# Nanobody mutants against OsmC

The target is the osmotically inducible protein OsmC from the Bacteroidota/Chlorobiota group.

Target sequence: MGNGEAFSPTDLFATSLGICGITTIAIKMKDMDINFDNTAVRVEKHMTTDLPRKVAKVIVEYTFAQRINELYRDTIRKIAESCPVALSISPEVEKVYIYNFPDQLPLRFDFEIISPLSASTFI

Starting nanobody, numbered sequentially along the chain: QVQLVESGGGLVQVGGSLRLSCVVSGSTFSDYIAGWYRQAPGKRREMVADILKDGIPIYAGSVKGRFTISRDNAKKTSYLQMNNVKPEDTGVYYCRLRKGKKYWGQGTQVTVSS

Predicted starting complex, target first:
Amino acid sequence: MGNGEAFSPTDLFATSLGICGITTIAIKMKDMDINFDNTAVRVEKHMTTDLPRKVAKVIVEYTFAQRINELYRDTIRKIAESCPVALSISPEVEKVYIYNFPDQLPLRFDFEIISPLSASTFI
Amino acid sequence: QVQLVESGGGLVQVGGSLRLSCVVSGSTFSDYIAGWYRQAPGKRREMVADILKDGIPIYAGSVKGRFTISRDNAKKTSYLQMNNVKPEDTGVYYCRLRKGKKYWGQGTQVTVSS
């Protein structure tokens, strides 16, 4: 008997979009001296309200664990949004991407250290 | 032994165009990130553009929209197309290969005159 926390097939579908994006970024940029370890990936799945029942929208939110030079941010977004899963799913599925780039380095800025609120580390 | 040979530098008028080439020998060029960097007198060497193994480019903000980096893996060559050049584009342009270790060319002078 399960504990009721198993992912549904459409949860796995939505999760694969989020994981594909960060995995593709890490692979394509591995020689750039950028560390993508501990990137938090949060995925929201929204089903249709009308029949037929299917995935209508997936929201993918990335929160990077370290500051990333502004120079690379546009390329990071482009790679994630064109990952193999993103290119393979129906264009009727709305994909929404949110990127949280930390603006501060811990203990080196004149600003407060911003702790990630309720960060989820599935990767 | 990896060798990088830049060509195409020279004198160009403000608003003009110039194309730089970097021919690579002694390596499997397709395994590398290729790039172009420049150094103006009295300044540090700075990134102009990088191009990933699969052709995805990255540009410095000062050149975005004016310069285009490209690569031809079959010819083991990277290119920098410089359009609408400005006086601040003057400097020595170096091609670079990167795969952990970095390899640099000897540089080619670009001089923008009015």
């Amino acid at each position: 008997m399960g504990n009721g926390e198993a992912f549904s097939p459409t949860d796995l579908f939505a999760t694969s979009l989020g994981i594909c994006g960060i995995t593709t970024i890490a692979i394509k940029m591995k020689d750039m001296d950028i560390n993508f370890d501990n990137t938090a990936v949060r995925v929201e799945k929204h089903m249709t309200t009308d029949l037929p029942r299917k995935v209508a929208k997936v929201i993918v939110e990335y929160t990077f664990a370290q500051r990333i030079n502004e120079l690379y941010r546009d390329t990071i977004r482009k790679i994630a949004e064109s990952c193999p899963v993103a290119l393979s799913i129906s264009p009727e599925v709305e994909k929404v991407y949110i990127y949280n780039f930390p603006d501060q380095l811990p203990l080196r800025f004149d600003f407060e250290i911003i702790s990630p609120l309720s960060a989820s580390t599935f990767i | 032994q990896v060798q990088l040979v830049e060509s195409g530098g020279g004198l160009v008028q403000v608003g003009g165009s110039l194309r730089l080439s970097c021919v690579v020998s002694g390596s499997t060029f397709s395994d590398y990130i290729a790039g172009w960097y420049r150094q103006a007198p009295g300044k540090r060497r700075e990134m102009v553009a990088d191009i990933l193994k699969d052709g995805i480019p990255i540009y410095a903000g000062s050149v975005k929209g004016r310069f285009t980096i490209s690569r031809d893996n079959a010819k083991k060559t990277s290119y920098l197309q410089m359009n609408n050049v400005k006086p601040e584009d003057t400097g020595v342009y170096y091609c670079r290969l990167r795969k952990g270790k970095k390899y640099w060319g000897q540089g080619t002078q670009v001089t923008v005159s009015s």

All structures and binding effects described here are computed, and none has been measured.

## Mutant 1: Asp54 to Tyr

The binder's Asp54, in CDR2, lies against the target's Lys28 and forms a salt bridge with it. With Tyr in its place, predicted affinity decreases. The mutant has no reliable pose, so its contacts are unknown, but losing the negative charge opposite the lysine is a likely cause.

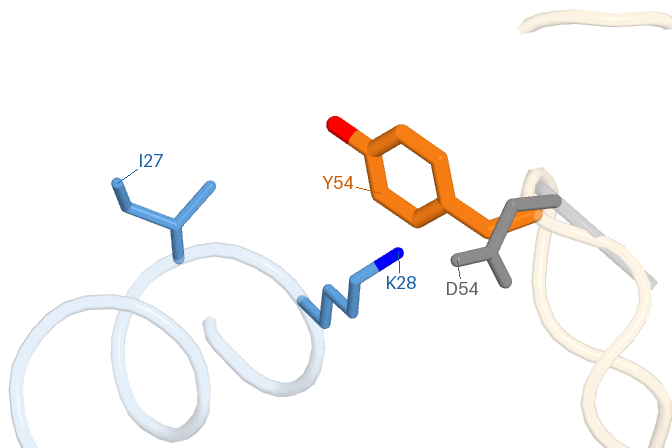
Asp54 to Tyr, overlaid on the baseline pose near Ile27 and Lys28, with the old side chain gray, the new one orange and target residues blue. These views use one predicted model apiece and draw its polar contacts as dashes; the text counts only contacts that most of the models share.

## Mutant 2: Leu52 to Gln

Also in CDR2, Leu52 packs against the target's Lys28 and Met32. The predicted effect of Gln is strongly negative, and no convincing complex emerges. A polar amide is probably a poor substitute for leucine beside a methionine and the hydrocarbon stem of a lysine.

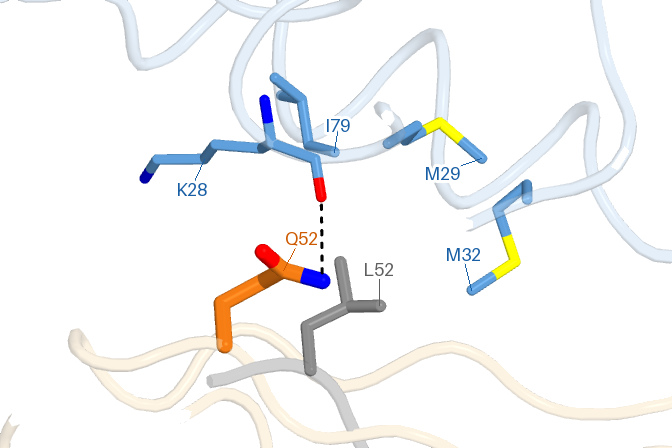
Leu52 to Gln, with target Lys28, Met29, Met32 and Ile79.

## Mutant 3: Arg98 to Asn

From CDR3, Arg98 hydrogen-bonds to the backbone of the target's Asp31, rests on Met32 and Asp33, and makes a salt bridge with Asp33. Swapping it for Asn increases predicted affinity, and this mutant becomes the baseline.

Asn98 keeps the backbone hydrogen bond and sits against Asp31, giving up the other contacts. The lost salt bridge makes the gain hard to explain from contacts alone. Perhaps a short amide reaches the same backbone at less cost in flexibility.

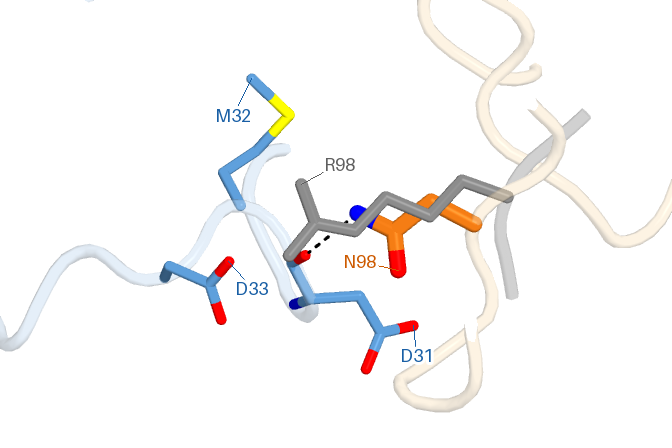
Arg98 to Asn, beside target Asp31, Met32 and Asp33.

## Mutant 4: Leu52 to Val

This swap shortens the CDR2 side chain that meets the target's Lys28 and Met32. Predicted affinity decreases sharply, and the binder's placement becomes uncertain. Hydrophobic character alone seems insufficient: valine branches next to the backbone and may not reach the surface that leucine covers.

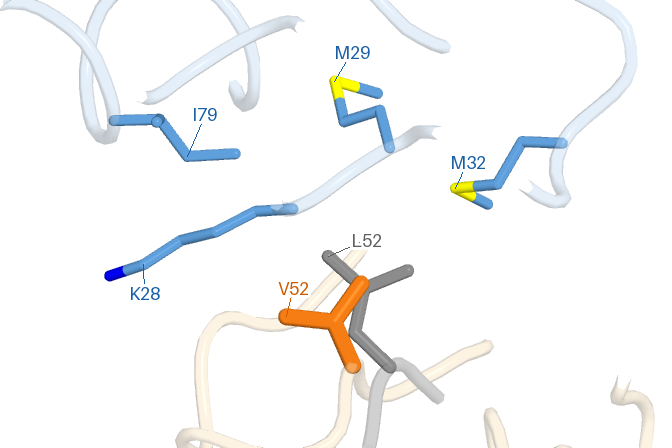
Leu52 to Val, with target Lys28, Met29, Met32 and Ile79.

## Mutant 5: Tyr59 to Ile

Tyr59 of CDR2 only grazes the target's Leu71. With Ile there, the predicted effect is essentially neutral, and the baseline keeps Tyr. Isoleucine makes equally little contact, which suggests that this position contributes little to the interface.

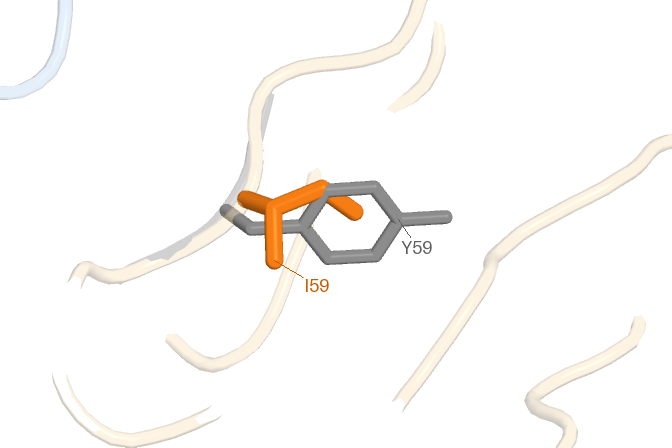
Tyr59 to Ile, with no target residue near enough to be drawn.

## Mutant 6: Ile58 to Thr

The neighboring CDR2 residue, Ile58, packs on Tyr72 and Thr75 in a target helix. The predicted effect of Thr is positive, and the swap joins Asn98 in the baseline.

Thr58 packs against Leu71 and Tyr72 and hydrogen-bonds to Thr75. The target's Tyr72 also gains packing from the binder's framework Met47 and a hydrogen bond from its Asp50. Threonine keeps isoleucine's branching but is smaller and carries a hydroxyl, so it probably suits the polar Thr75 while letting its neighbors settle around the tyrosine.

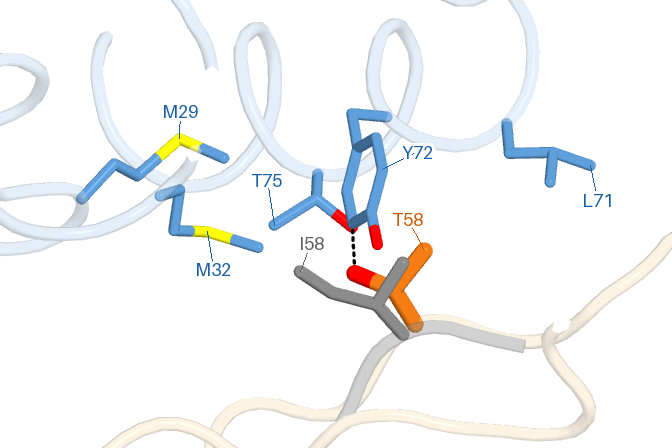
Ile58 to Thr, among target Met29, Met32, Leu71, Tyr72 and Thr75.

## Mutant 7: Leu52 to Tyr

In the current baseline, Leu52 rests mainly on the target's Lys28. Putting Tyr here brings a large decrease in predicted affinity. No dependable pose is found, but a rigid ring tipped with a hydroxyl may be too bulky for the space leucine occupies.

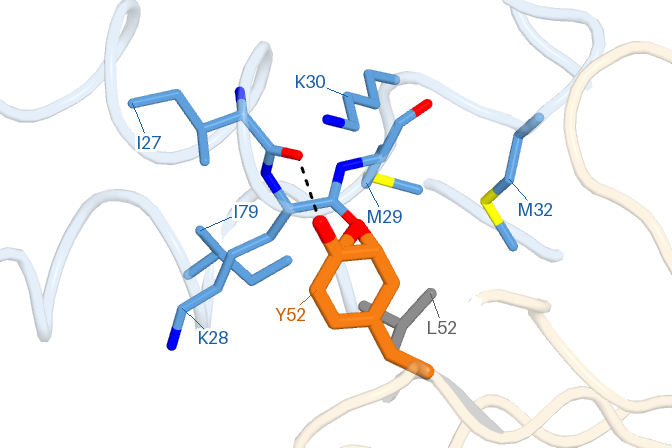
Leu52 to Tyr, near target Ile27, Lys28, Met29, Lys30, Met32 and Ile79.

## Mutant 8: Asp54 to Tyr

The first swap returns, now with Thr58 and Asn98 present and Asp54 still paired with the target's Lys28. The predicted effect is negative. This time the contacts can be read: Tyr54 lies against Lys28, and the binder's Asp50 picks up packing on Tyr72. Neither appears to make up for the missing salt bridge.

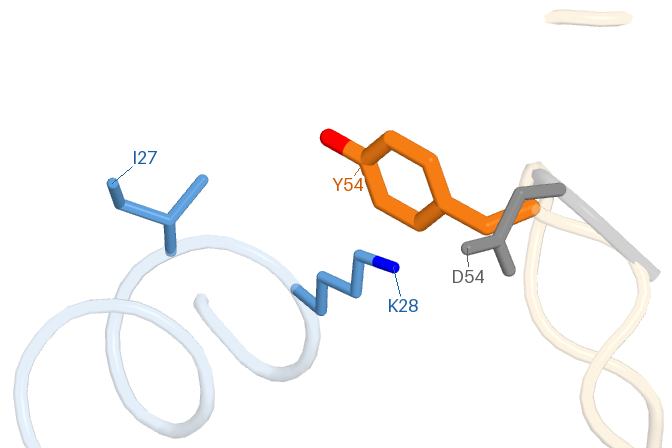
Asp54 to Tyr, beside target Ile27 and Lys28.

## Mutant 9: Leu52 to Phe

Here the leucine against the target's Lys28 gives way to a ring with no hydroxyl. Predicted affinity decreases steeply.

Phe52 touches Lys28, Met29, Met32 and Thr75, and the backbone of the binder's Pro57 gains a hydrogen bond to Thr75. Meanwhile the binder's Ile33 loses its packing on Asp31. The ring may shift the binder out of its preferred seating, so a broader set of contacts need not mean a better fit.

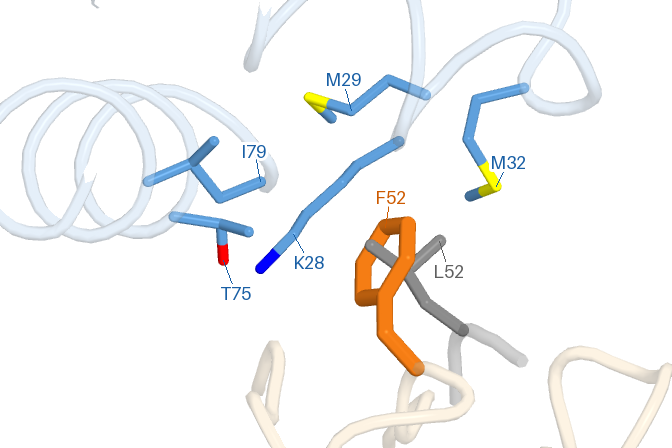
Leu52 to Phe, among target Lys28, Met29, Met32, Thr75 and Ile79.

## Mutant 10: Asn98 to Tyr

Asn98 ties CDR3 to the target through a hydrogen bond to the Asp31 backbone. Replacing it with Tyr has a strongly negative predicted effect. The ring packs on Asp31 and Met32, but the hydrogen bond disappears, as does a baseline salt bridge between the binder's Lys102 and the target's Asp33. This loop seems to need a well-placed polar partner more than extra packing.

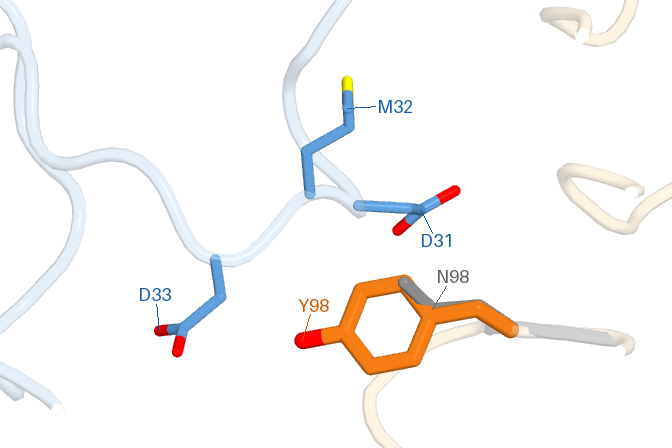
Asn98 to Tyr, with the baseline binder overlaid on the new pose beside target Asp31, Met32 and Asp33.

## Mutant 11: Thr58 to Met

Thr58 sits against the target's Leu71 and Tyr72 and hydrogen-bonds to Thr75. With Met, predicted affinity decreases by a wide margin. Met58 packs on Met32, Tyr72 and Thr75 without the hydrogen bond, and the binder's Met47 and Asp50 both lose their hold on Tyr72. This reverses the gains seen on replacing Ile and supports the idea that a small polar residue fits best.

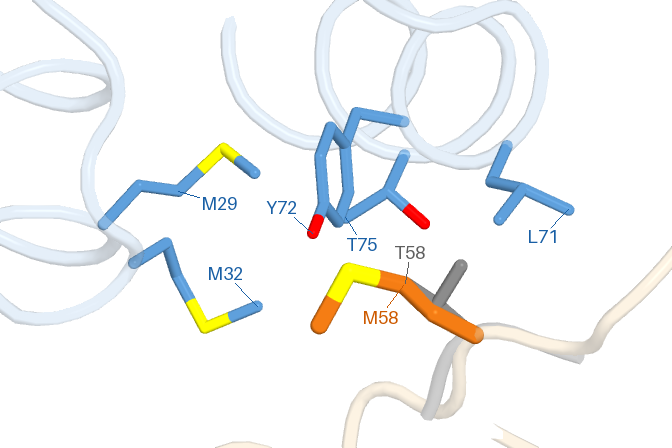
Thr58 to Met, among target Met29, Met32, Leu71, Tyr72 and Thr75.

## Mutant 12: Leu52 to Ala

Ala trims the side chain lying on the target's Lys28 to a methyl group. The predicted effect is large and negative, with no trustworthy pose. Alanine presumably leaves a gap. Since smaller, larger and more polar replacements all fare badly, leucine's particular shape seems to matter along with its hydrophobicity.

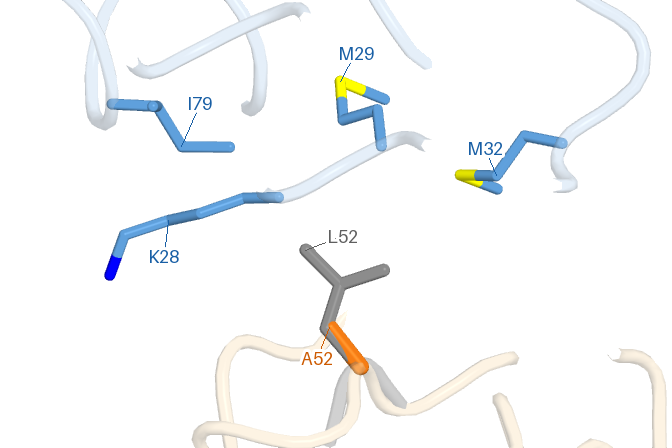
Leu52 to Ala, overlaid on the baseline pose with target Lys28, Met29, Met32 and Ile79.

## Mutant 13: Ile33 to Tyr

In CDR1, Ile33 packs against the target's Asp31 and Met32. Predicted affinity decreases when it becomes Tyr. The ring touches the same residues, and the binder's Asp50 gains packing on Tyr72, so the contacts do not explain the decline. A compact aliphatic side chain may simply fit this loop better.

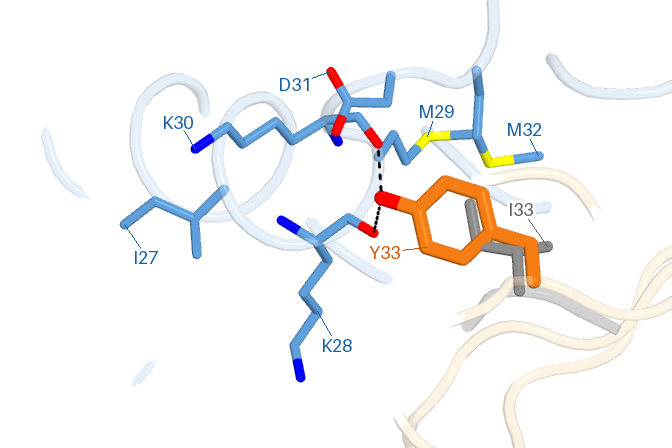
Ile33 to Tyr, alongside the target stretch from Ile27 to Met32.

## Mutant 14: Asp54 to Thr

This swap trades the carboxylate paired with the target's Lys28 for a small, neutral, polar side chain. The result is a large decrease in predicted affinity. Thr54 makes no lasting contact with the target. Both Thr and Tyr forfeit the salt bridge, but Tyr can still lie against the lysine, which may be why it costs less.

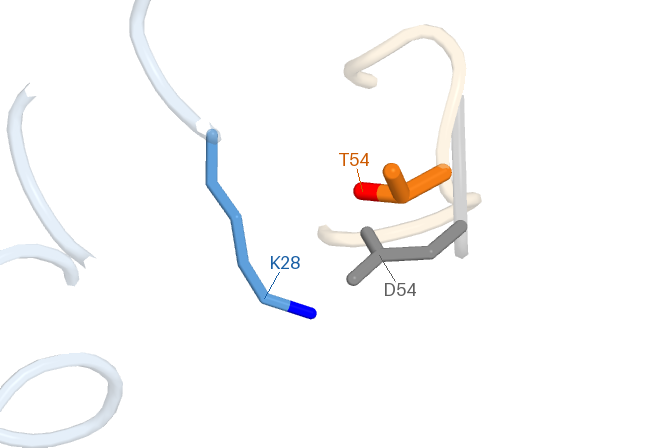
Asp54 to Thr, opposite target Lys28.

## Mutant 15: Lys53 to Arg

In the starting design, Lys53 of CDR2 forms a salt bridge with the target's Asp31 and lies near the like-charged Lys30. In the current baseline it only brushes Asp31. Arg increases predicted affinity and is carried forward with Thr58 and Asn98.

Arg53 makes a salt bridge with Asp31 and a hydrogen bond to the Lys30 backbone, while the backbone of the binder's Gly100 gains a hydrogen bond to Asp31. The charge is unchanged, so the benefit probably comes from the longer reach and broad guanidinium group, which can engage a carboxylate and a backbone carbonyl together.

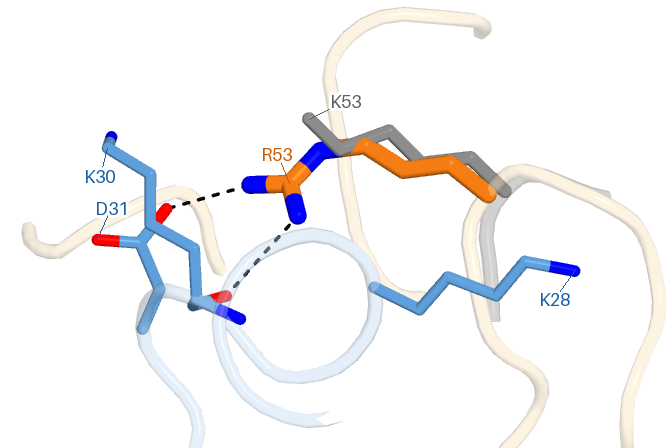
Lys53 to Arg, with target Lys28, Lys30 and Asp31.

## Mutant 16: Asn98 to Phe

With Arg53 in place, Asn98 still hydrogen-bonds to the backbone of the target's Asp31. For Phe, the predicted effect is heavily negative.

Phe98 packs on Asp31 and Met32 but cannot make that bond. The binder's Ile56 gains contact with Lys28, while Ile33 and Gly100 let go of Asp31 and Leu52 loses its packing on Met32. As with Tyr, a ring here seems both to remove a polar anchor and to unsettle its surroundings.

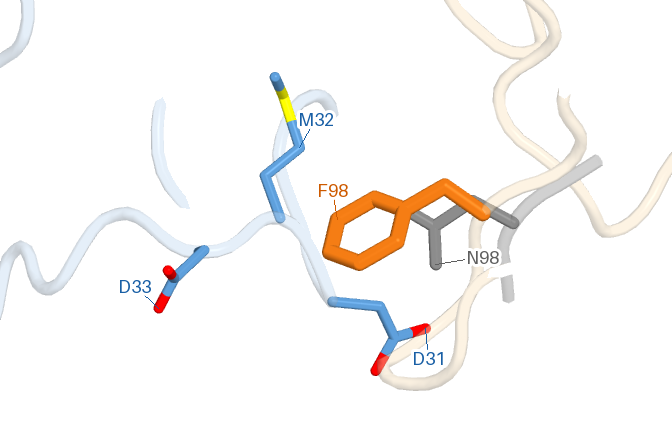
Asn98 to Phe, beside target Asp31, Met32 and Asp33.

## Mutant 17: Asp50 to Trp

Asp50, in CDR2, hydrogen-bonds to the target's Tyr72. On swapping it for Trp, predicted affinity decreases substantially. Trp50 packs against Met32 and Tyr72, but the hydrogen bond is gone. The tyrosine hydroxyl probably prefers a small acceptor, and the indole's bulk may add to the cost.

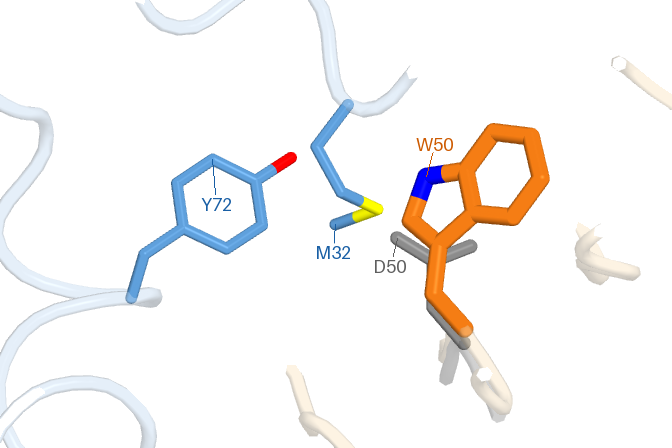
Asp50 to Trp, with target Met32 and Tyr72.

## Mutant 18: Lys99 to Arg

Lys99 of CDR3 makes only glancing contact with the target's Asp31. Arg leaves predicted affinity about the same, so the baseline retains Lys. Arg99 stays just as peripheral, and the binder's Gly100 loses its backbone hydrogen bond to Asp31 with no clear penalty. Unlike at position 53, arginine here seems poorly placed to engage the target.

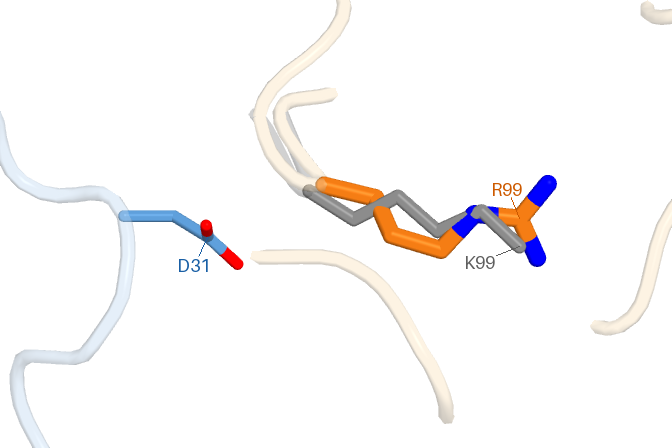
Lys99 to Arg, with the baseline binder overlaid on the new pose near target Asp31.

## What OsmC wants from a binder

The best design is mutant 15, which combines Lys53 to Arg, Ile58 to Thr and Arg98 to Asn. Its predicted affinity is far higher than the starting nanobody's, and its interface is modelled with confidence.

Final sequence: QVQLVESGGGLVQVGGSLRLSCVVSGSTFSDYIAGWYRQAPGKRREMVADILRDGIPTYAGSVKGRFTISRDNAKKTSYLQMNNVKPEDTGVYYCRLNKGKKYWGQGTQVTVSS

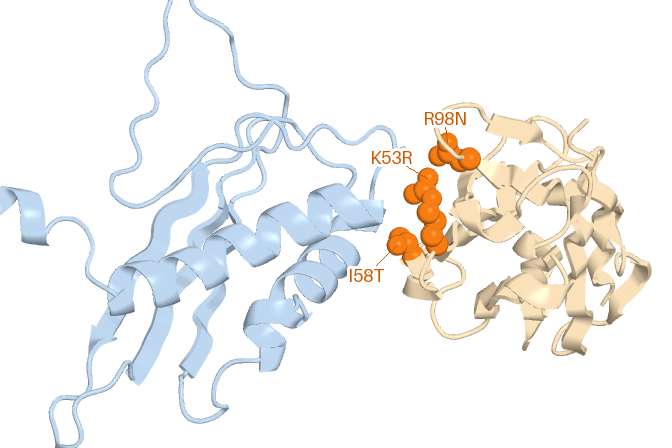
The final complex, with the target pale blue, the binder pale orange and the side chains that differ from the start as orange spheres.

Along the target's loop from Lys30 to Asp33, the predictions favor precisely placed polar groups. The binder's Arg53 pairs with Asp31 and reaches the Lys30 backbone, while a small amide at 98 bonds to the Asp31 backbone. Gly100 and Lys102 add polar contacts to Asp31 and Asp33, and the aliphatic Ile33 covers Asp31 and Met32. Next to this loop, the predictions favor leucine at binder position 52, against Lys28 and Met32, and a negative charge at 54, opposite Lys28.

On the helix carrying the target's Leu71, Tyr72 and Thr75, they favor a small hydroxyl-bearing residue at binder position 58 and an acceptor such as Asp at 50. The binder's Met47 packs on Leu71 and Tyr72, Ile56 rests on Ile79, and Lys64 pairs with Asp74, though none of these was varied. Positions 59 and 99 each tolerate the one swap tried.

The predictions argue against replacing Leu52, neutralizing Asp54, lengthening the side chain at 58, or putting aromatic rings at 33, 50, 52, 54 or 98. On this surface, they favor side chains that fit closely and supply the right polar partner over those that merely add bulk.